# Design review: a nanobody against a DUF1871 domain-containing protein

Target, DUF1871 domain-containing protein from Eubacteriales: MLMKVRKIINEFDPLGLLPYAPPDEYEGEIRGIILFLEDNKGCDLAVLANQIFETFKRTLGVDAFRKSIEDCRQVAYKILSR

Starting nanobody, numbered sequentially from its first residue: QVQLQESGGGLVQPGGSLRLSCSASGSTSRIFLVGWYRQALGKQRELVANILKSGSTDYIDSVKGRFTISRDNAKNMVYLQMNSLKPEDTAVYFCNAEVPIPGIPFTFANYWGQGTQVTVSS

Structure prediction before any mutation:
């Protein structure tokens, strides 16, 4: 699960910085998302999408975080898929 | 706050097996992630496998199909079953636990054991 979520979040790369940033740029957010999933077993797509959106909005700030809730829904879909 | 103790290391021939144990004590209810890491002489410490509170696991490619991480919640134990051991598996193996820091979002404390030596040699 952790490696799956890491891959998905790094591909998402909401700042577009990973080619130029340390590979651990999003490790805090990744762990925060995993902790949420562990504490909210069986959460649906919309709940997880909102959590991802709020996580990055909080950590990156509203000016830097330019992804939409629909973008986060696509991320949530990948995380919850088999 | 969390203390970890590894055991089960030793000397084994190639193709052999070992089972490592990680005993956790202290404030163990907050442990979110447990991992096995290894450090070969002259190399950086690397992840081997990890397991979440839910039982979800990850492995690095070089150990997939040979190593199995598991947990016993009743005993606060995490295990690494190592089969088909190769000389390149020779390392000190460390148990790691990650715990969320209360009141500081997205920040985790890491606790380490002292390590157990695994030597795979003819």
């Amino acid at each position: 699960m952790l490696m799956k979520v890491r891959k998905i979040i790094n591909e998402f790369d909401p700042l577009g910085l990973l080619p130029y940033a340390p590979p651990d740029e999003y490790e805090g957010e990744i762990r925060g998302i995993i902790l949420f999933l562990e504490d909210n077993k069986g959460c649906d797509l919309a709940v997880l999408a909102n959590q991802i959106f709020e996580t990055f909005k909080r950590t990156l700030g509203v000016d830097a975080f330019r992804k939409s809730i629909e973008d986060c829904r696509q991320v949530a879909y990948k995380i919850l898929s088999r | 706050q969390v203390q970890l103790q590894e055991s089960g290391g030793g000397l084994v021939q190639p193709g052999g097996s070992l089972r490592l144990s990680c005993s956790a004590s202290g404030s163990t209810s907050r442990i979110f992630l447990v991992g096995w890491y290894r450090q070969a002489l002259g190399k950086q410490r690397e992840l081997v496998a990890n397991i979440l509170k839910s039982g979800s696991t990850d492995y690095i490619d070089s150990v997939k199909g040979r190593f199995t991480i598991s947990r016993d919640n009743a005993k606060n134990m995490v295990y690494l079953q190592m089969n088909s051991l190769k000389p390149e598996d020779t390392a000190v193996y460390f148990c790691n636990a990650e715990v969320p820091i209360p009141g500081i979002p997205f920040t985790f404390a890491n606790y380490w054991g002292q390590g157990t030596q695994v030597t795979v040699s003819s």

Every structure described here, and every gain, loss or tie, is a computational estimate and not a laboratory measurement.

## F32I/F106W

The first variant changes two aromatic residues of the binder. F32, in CDR1, lies against R31, I34 and L35 of the target. F106, in CDR3, covers a wider patch: target G28, G32, T55, R58 and T59. F32I swaps a ring for a branched aliphatic chain, while F106W installs a larger ring.

Upon F32I/F106W, the complex with the target is predicted to form less readily. The model no longer settles on a dependable pose, so the new contacts cannot be read. The bulk of tryptophan may be awkward beside G28 and T59, but F32I changes at the same time and could equally be at fault. The starting design stays the best so far.

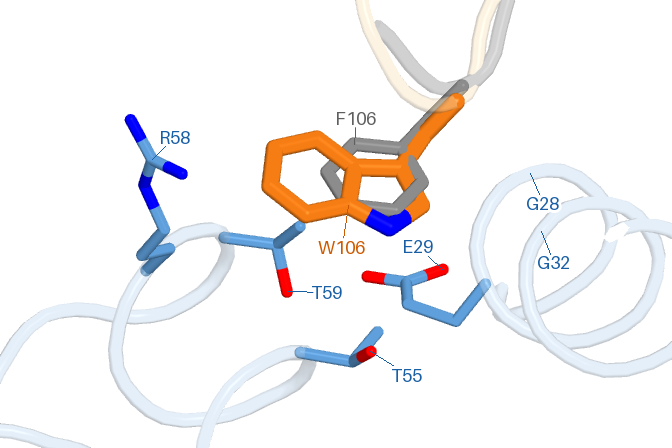
Close-up of F106W, with the old side chain in gray, the new one in orange and target residues G28, E29, G32, T55, R58 and T59 in blue. Throughout, dashed lines are the polar contacts of just the one model drawn; the description keeps to bonds found in a majority of the models.

## L52Y/F106Y

L52, in CDR2, sits among target M1, I34 and E38. F106 is again the broad CDR3 contact over G28, G32, T55, R58 and T59. Both binder positions become tyrosine here, which gives L52 a ring and a hydroxyl and F106 a hydroxyl alone.

If L52Y/F106Y is made, the binder is expected to bind the target much worse. Again the model offers no pose to trust. Tyrosine is larger and more polar than leucine, which may suit position 52 poorly next to the greasy side chains of M1 and I34. The two mutations are not separated, and neither is kept.

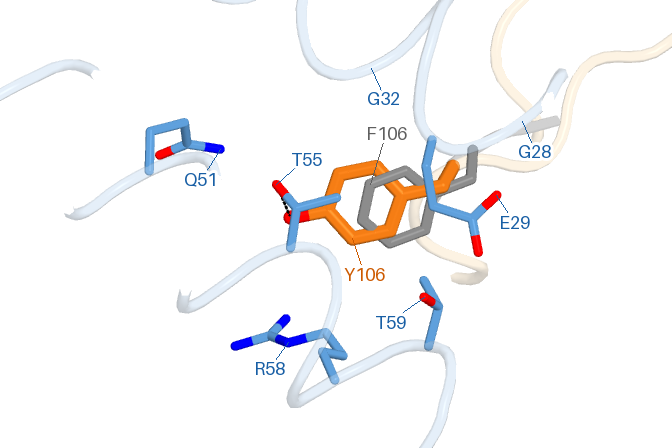
Close-up of F106Y, with target residues G28, E29, G32, Q51, T55, R58 and T59.

## S54D/Y59L/F108L

S54, in CDR2, hydrogen-bonds to target E38 through both its backbone and its side chain. Y59, nearby in CDR2, only grazes M3 of the target. F108, in CDR3, rests on R31 and L35. The variant makes position 54 acidic and turns both aromatic residues into leucine.

Against the best design so far, the S54D/Y59L/F108L variant is predicted to lose heavily on affinity. No reliable interface emerges from the model. The plainest suspect is charge, since D54 would put a negative group next to the negative E38. The other two mutations may add to the loss, and the starting design remains the reference.

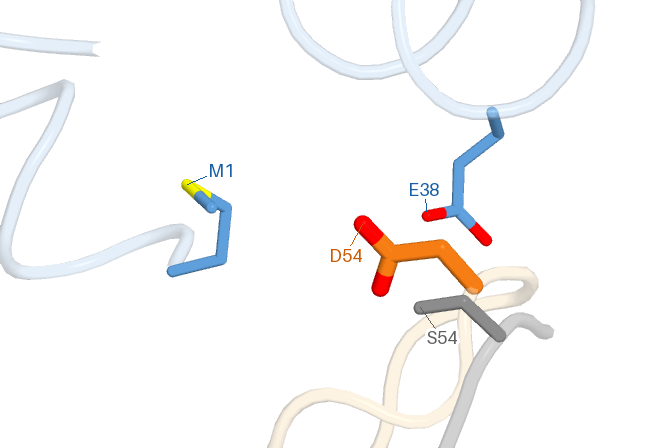
Close-up of S54D, with the variant laid onto the earlier design's pose and target residues M1 and E38 shown.

## F106Y/F108W

This variant works only in CDR3. F106 still covers target G28, G32, T55, R58 and T59, and F108 still rests on R31 and L35. One gains a hydroxyl and the other a bigger ring system.

F106Y/F108W is predicted to make binding weaker. This time the pose is readable, and both new side chains reach the same target residues as the old ones. The visible change is elsewhere, where the binder's F32 loses its contact with R31. That alone hardly accounts for the result, so the contacts leave it largely unexplained. Neither mutation is carried forward.

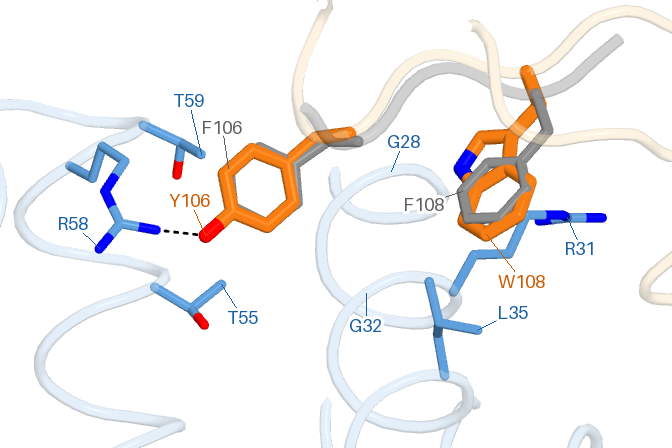
Close-up of F106Y/F108W, with target residues G28, R31, G32, L35, T55, R58 and T59.

## L33R/S56R/Y59S

L33, in CDR1, lies against target L2. S56, in CDR2, uses its side chain to hydrogen-bond to the backbone of M1, and Y59 just reaches M3. The variant places arginine at the first two positions and a small serine at the third.

With L33R/S56R/Y59S tried, binding to the target drops sharply, per the model. The interface can no longer be placed with confidence. Arginine is long and charged, a doubtful replacement for a leucine that meets another leucine. How the blame divides among the three mutations is unknown, and the best design so far is unchanged.

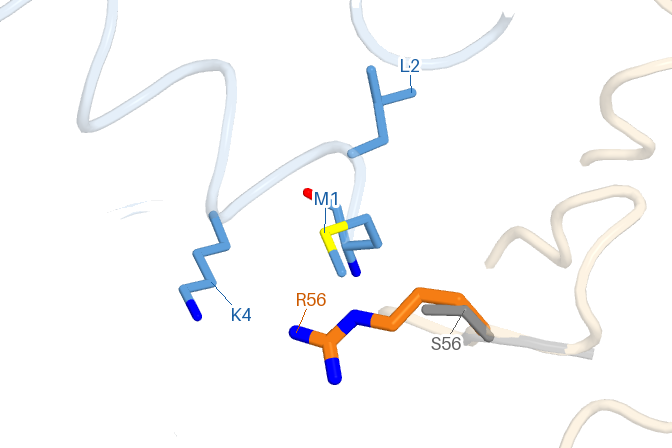
Close-up of S56R, with the variant laid onto the earlier design's pose and target residues M1, L2 and K4 shown.

## D58Q/Y59G

D58, in CDR2, hydrogen-bonds through its side chain to the backbone of target M1, L2 and M3, and also lies against L2 and M3. Its neighbor Y59 has only a marginal contact with M3. D58Q keeps a polar side chain but removes the negative charge, and Y59G removes a side chain entirely.

Upon D58Q/Y59G, the complex with the target is predicted to form far less readily. The pose is lost in the model. Glutamine can still hydrogen-bond, so the missing charge or the longer side chain may be what matters at position 58, though Y59G clouds the reading. Both mutations are dropped.

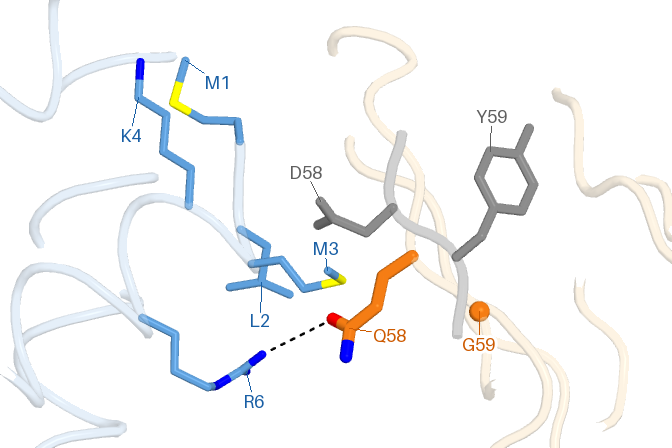
Close-up of D58Q/Y59G, with target residues M1, L2, M3, K4 and R6.

## F32L/S56D/F106T

Three binder positions change together. F32 touches target R31, I34 and L35; S56 hydrogen-bonds to the backbone of M1; F106 spans G28, G32, T55, R58 and T59. The variant trades a ring for leucine, a small alcohol for a short acid, and a large ring for a small polar residue.

If F32L/S56D/F106T is made, the binder is expected to bind the target better. L32 touches I34, L35 and E38. D56 keeps the hydrogen bond to the backbone of M1 and now also rests against that residue. T106 keeps only G28 and T59, while L33 loses L2 and L52 loses M1. With contacts both gained and lost, one reading is that a small polar side chain suits position 106 better than a bulky ring, but the gain belongs to the set. All three mutations are carried forward.

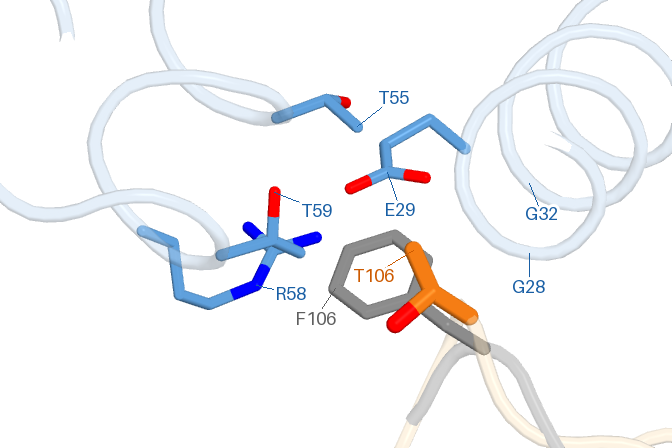
Close-up of F106T, with target residues G28, E29, G32, T55, R58 and T59.

## D58A/F108H

In the updated design, D58 still hydrogen-bonds to the backbone of target M1, L2 and M3 and rests on M3. F108 still lies against R31 and L35. The variant cuts D58 back to alanine and replaces the F108 ring with histidine.

Against the best design so far, the D58A/F108H variant is predicted to lose by a wide margin on affinity. The model finds no dependable pose. Alanine cannot make the side-chain hydrogen bonds that D58 makes, which is a likely part of the loss, with F108H as a possible second part. The best design so far stands.

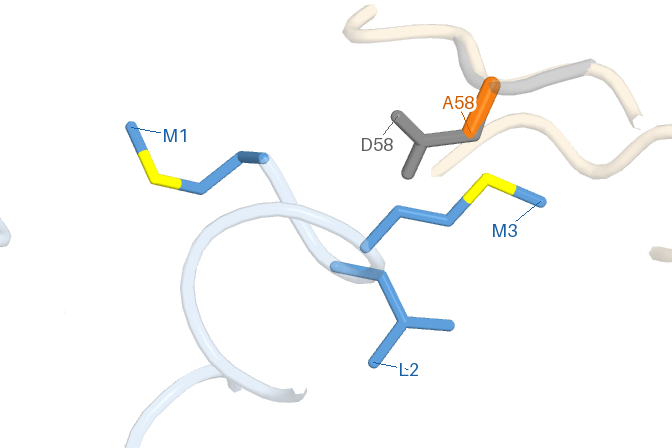
Close-up of D58A, with the variant laid onto the earlier design's pose and target residues M1, L2 and M3 shown.

## L33N/P100V

L33 now has only a slight contact with target L2. P100, in CDR3, sits on L35. L33N makes the CDR1 position polar, and P100V keeps the CDR3 position greasy but gives up the rigid proline.

L33N/P100V is predicted to make binding weaker. V100 still sits on L35, but N33 has no lasting contact with the target. T106 also loses G28 and T59, while K53 of the binder gains a salt bridge with target D39. Polar asparagine is probably a poor partner for L2, although P100V may share the blame. Neither mutation is kept.

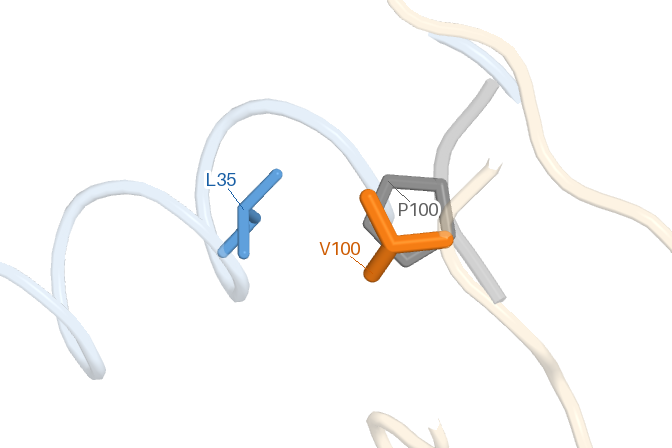
Close-up of P100V, with target residue L35.

## L32I/Y59W

L32, carried forward from the earlier gain, touches target I34, L35 and E38. Y59 still only brushes M3. L32I merely moves a branch along the side chain, whereas Y59W enlarges an aromatic ring.

With L32I/Y59W tried, binding to the target falls steeply, per the model. The contacts do not show why: I32 meets the same target residues as L32, W59 brushes M3 as tyrosine does, and the binder's L33 even regains L2. The result stands without an explanation, and the best design so far is unchanged.

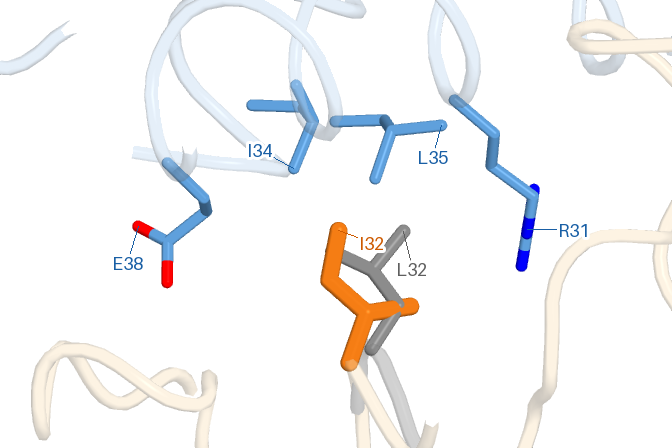
Close-up of L32I, with target residues R31, I34, L35 and E38.

## D56E/F108Y

D56 hydrogen-bonds through its side chain to the backbone of target M1 and lies against that residue. F108 rests on R31 and L35. D56E keeps the charge but lengthens the side chain, and F108Y adds a hydroxyl to the ring.

Upon D56E/F108Y, the complex with the target is predicted to form far less readily. E56 hardly meets M1, and Y108 keeps R31 but loses L35. E98 of the binder no longer rests on R31, while K53 gains contact with E38 and a salt bridge with D39. The longer acid may simply fit M1 less well than aspartate does. The two mutations are not told apart, and both are set aside.

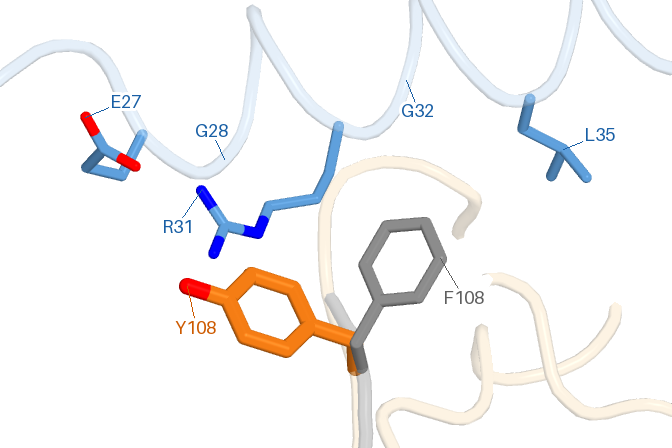
Close-up of F108Y, with target residues E27, G28, R31, G32 and L35.

## S54T/T106I

S54 hydrogen-bonds to target E38 through backbone and side chain alike. T106 touches G28 and T59. S54T adds a methyl group, and T106I exchanges a polar side chain for a greasy one.

If S54T/T106I is made, the binder is expected to bind the target much worse. T54 keeps both hydrogen bonds and also rests on E38, so nothing there looks damaged. I106 abandons G28 and T59 for L35, and the binder's I104 now reaches R58. Losing the polar group at position 106 is a plausible cause, but S54T is not cleared. The best design so far stays as it is.

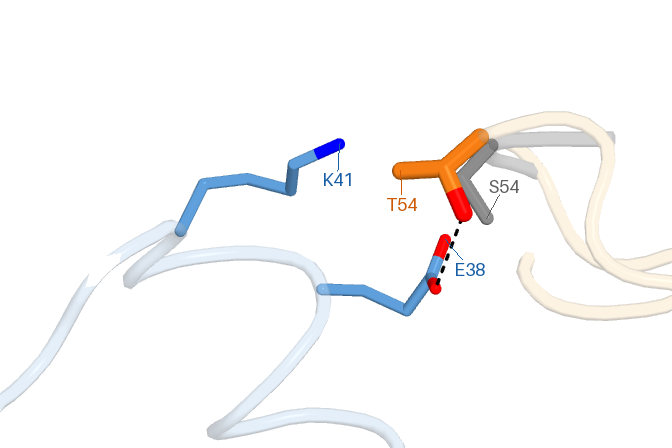
Close-up of S54T, with target residues E38 and K41.

## L33I/F108I

L33 has its slight contact with target L2, and F108 rests on R31 and L35. Both become isoleucine, a subtle change of shape in CDR1 and the loss of a ring in CDR3.

Against the best design so far, the L33I/F108I variant is predicted to tie on affinity. I33 lies more firmly against L2, but I108 keeps only R31, and E98 stops resting on that same arginine. A greasy gain in one loop may be offsetting a loss in the other. With no predicted advantage, neither mutation is carried forward here.

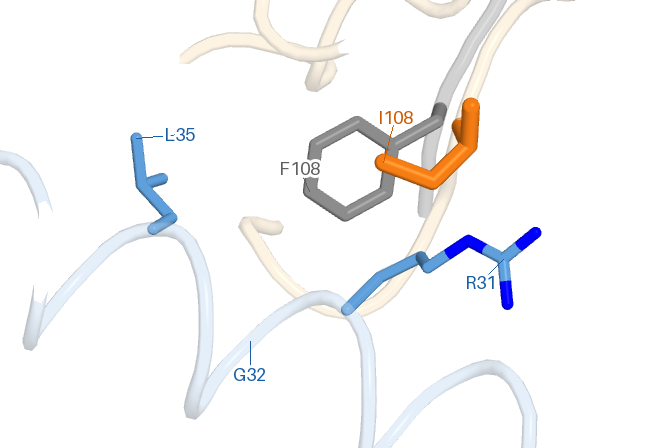
Close-up of F108I, with target residues R31, G32 and L35.

## L32G/D58I/Y59N

L32 touches target I34, L35 and E38. D58 hydrogen-bonds to the backbone of M1, L2 and M3 and rests on M3, which Y59 only grazes. The variant strips the side chain from position 32, makes position 58 greasy and makes position 59 smaller and more polar.

L32G/D58I/Y59N is predicted to make binding much weaker. The model cannot place the interface reliably. Isoleucine has no polar group to replace the hydrogen bonds of D58, and glycine offers no side chain to I34 and L35, so either could contribute. The best design so far is retained.

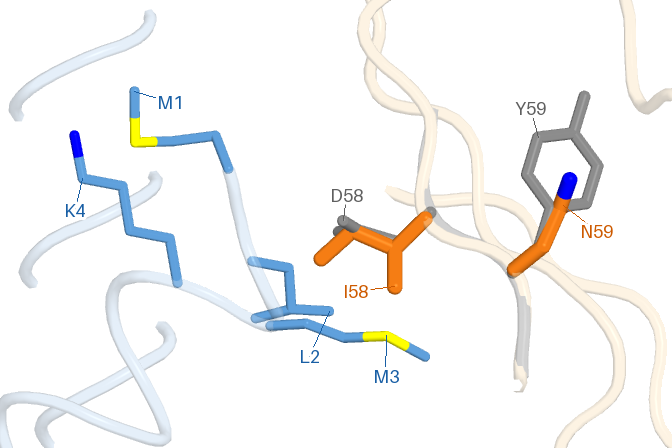
Close-up of D58I/Y59N, with the variant laid onto the earlier design's pose and target residues M1, L2, M3 and K4 shown.

## L33I/I104R

L33I returns with a different partner. L33 makes its slight contact with target L2, while I104, in CDR3, has no lasting contact with the target. I104R turns a greasy side chain into a long, positively charged one.

With L33I/I104R tried, binding to the target rises, per the model. I33 lies against L2, a sensible match of two greasy side chains, and R104 still has no lasting contact. How much each mutation contributes is open, since L33I has so far been tested only in company. Both are carried forward.

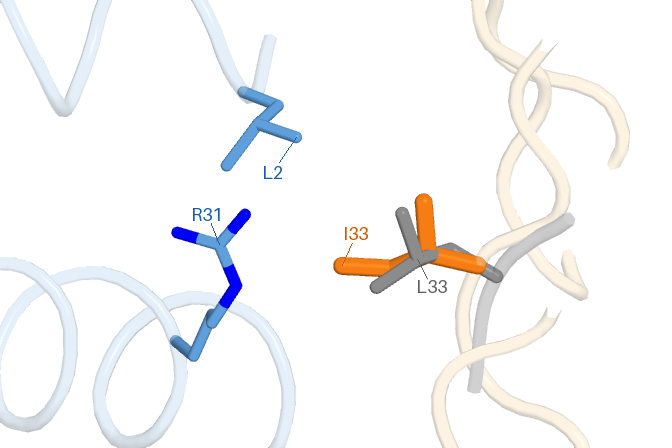
Close-up of L33I, with target residues L2 and R31.

## K53W/T107V

K53, in CDR2, hydrogen-bonds to target E38 through its backbone. T107, in CDR3, has no lasting contact with the target. The variant replaces a charged chain with a large aromatic one and a small polar residue with a greasy one of similar size.

Upon K53W/T107V, the complex with the target is predicted to form more readily. W53 keeps the backbone hydrogen bond, and V107 still makes no lasting contact. The gains are at unchanged binder residues: R30 forms a salt bridge with D39, and S54 adds a hydrogen bond to K41. Against that, L32 loses I34 and F108 loses L35. The new pairing of opposite charges may help, but which mutation brings it about is unclear. Both are carried forward.

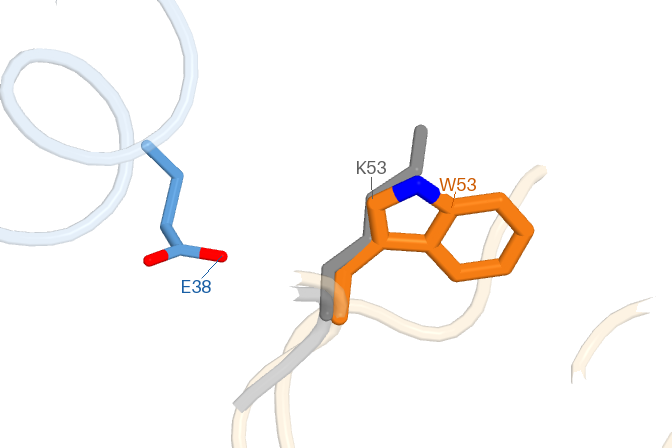
Close-up of K53W, with target residue E38.

## D58V/P100I

D58 again hydrogen-bonds to the backbone of target M1, L2 and M3 and rests on M3. P100 sits on L35. Both positions receive branched aliphatic side chains.

If D58V/P100I is made, the binder is expected to bind the target much worse. The model gives no trustworthy pose. Valine cannot form the hydrogen bonds that D58 makes, the likeliest reason, though losing proline at position 100 may also count. Neither mutation is kept.

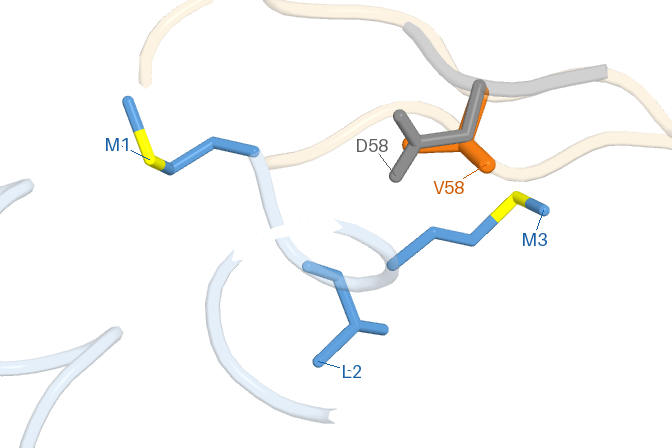
Close-up of D58V, with the variant laid onto the earlier design's pose and target residues M1, L2 and M3 shown.

## The best design overall

The best design is the K53W/T107V variant, which carries F32L, L33I, K53W, S56D, I104R, F106T and T107V relative to the start. It is predicted to bind far more strongly than the starting design.

Final nanobody: QVQLQESGGGLVQPGGSLRLSCSASGSTSRILIVGWYRQALGKQRELVANILWSGDTDYIDSVKGRFTISRDNAKNMVYLQMNSLKPEDTAVYFCNAEVPIPGRPTVFANYWGQGTQVTVSS

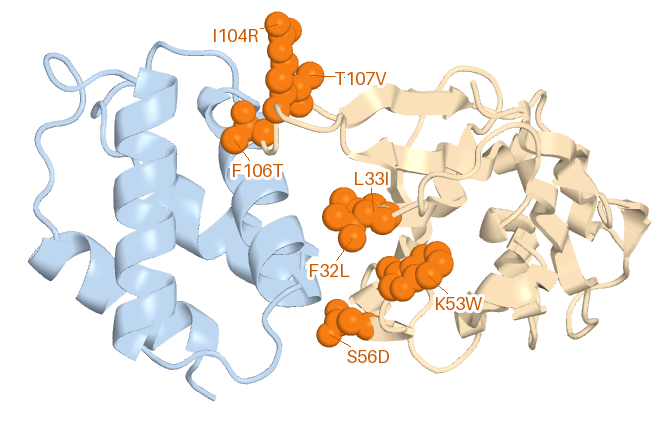
The whole final complex, with the target in pale blue, the binder in pale orange and the side chains that differ from the start as orange spheres.

## What this target wants from a binder

The predictions favor a binder whose CDR2 holds the start of the target chain with short, polar side chains. Position 58 is the clearest case: aspartate reaches the backbone of M1, L2 and M3, and every variant that replaces it, whether with a neutral polar residue or a greasy one, is predicted to fare far worse. Each of those variants carries another mutation, so the evidence is consistent but not isolated. At position 56, aspartate is part of a gain, while arginine and the longer glutamate appear only in losses.

Position 54 is best left as serine, which serves E38 and, in the final design, K41. An acid there would face E38, and even threonine appears only in a losing variant. At position 53 the backbone does the recorded work, and tryptophan is accepted as part of a gain.

In CDR1, greasy side chains suit the target's L2, I34 and L35. Leucine is favored at position 32 and isoleucine at 33, while arginine and asparagine at 33 occur only in losses. R30 is worth keeping for its salt bridge with D39.

In CDR3, threonine at position 106 belongs to a gain, whereas tryptophan, tyrosine and isoleucine there appear only in losses. P100 on L35 and F108 on R31 are safest unchanged, although isoleucine at 108 takes part in a tie. E98, never varied, pairs its charge with R31 and deserves to stay. Y59 touches little, yet every variant that changes it loses, always alongside other mutations, so it merits caution and a test on its own.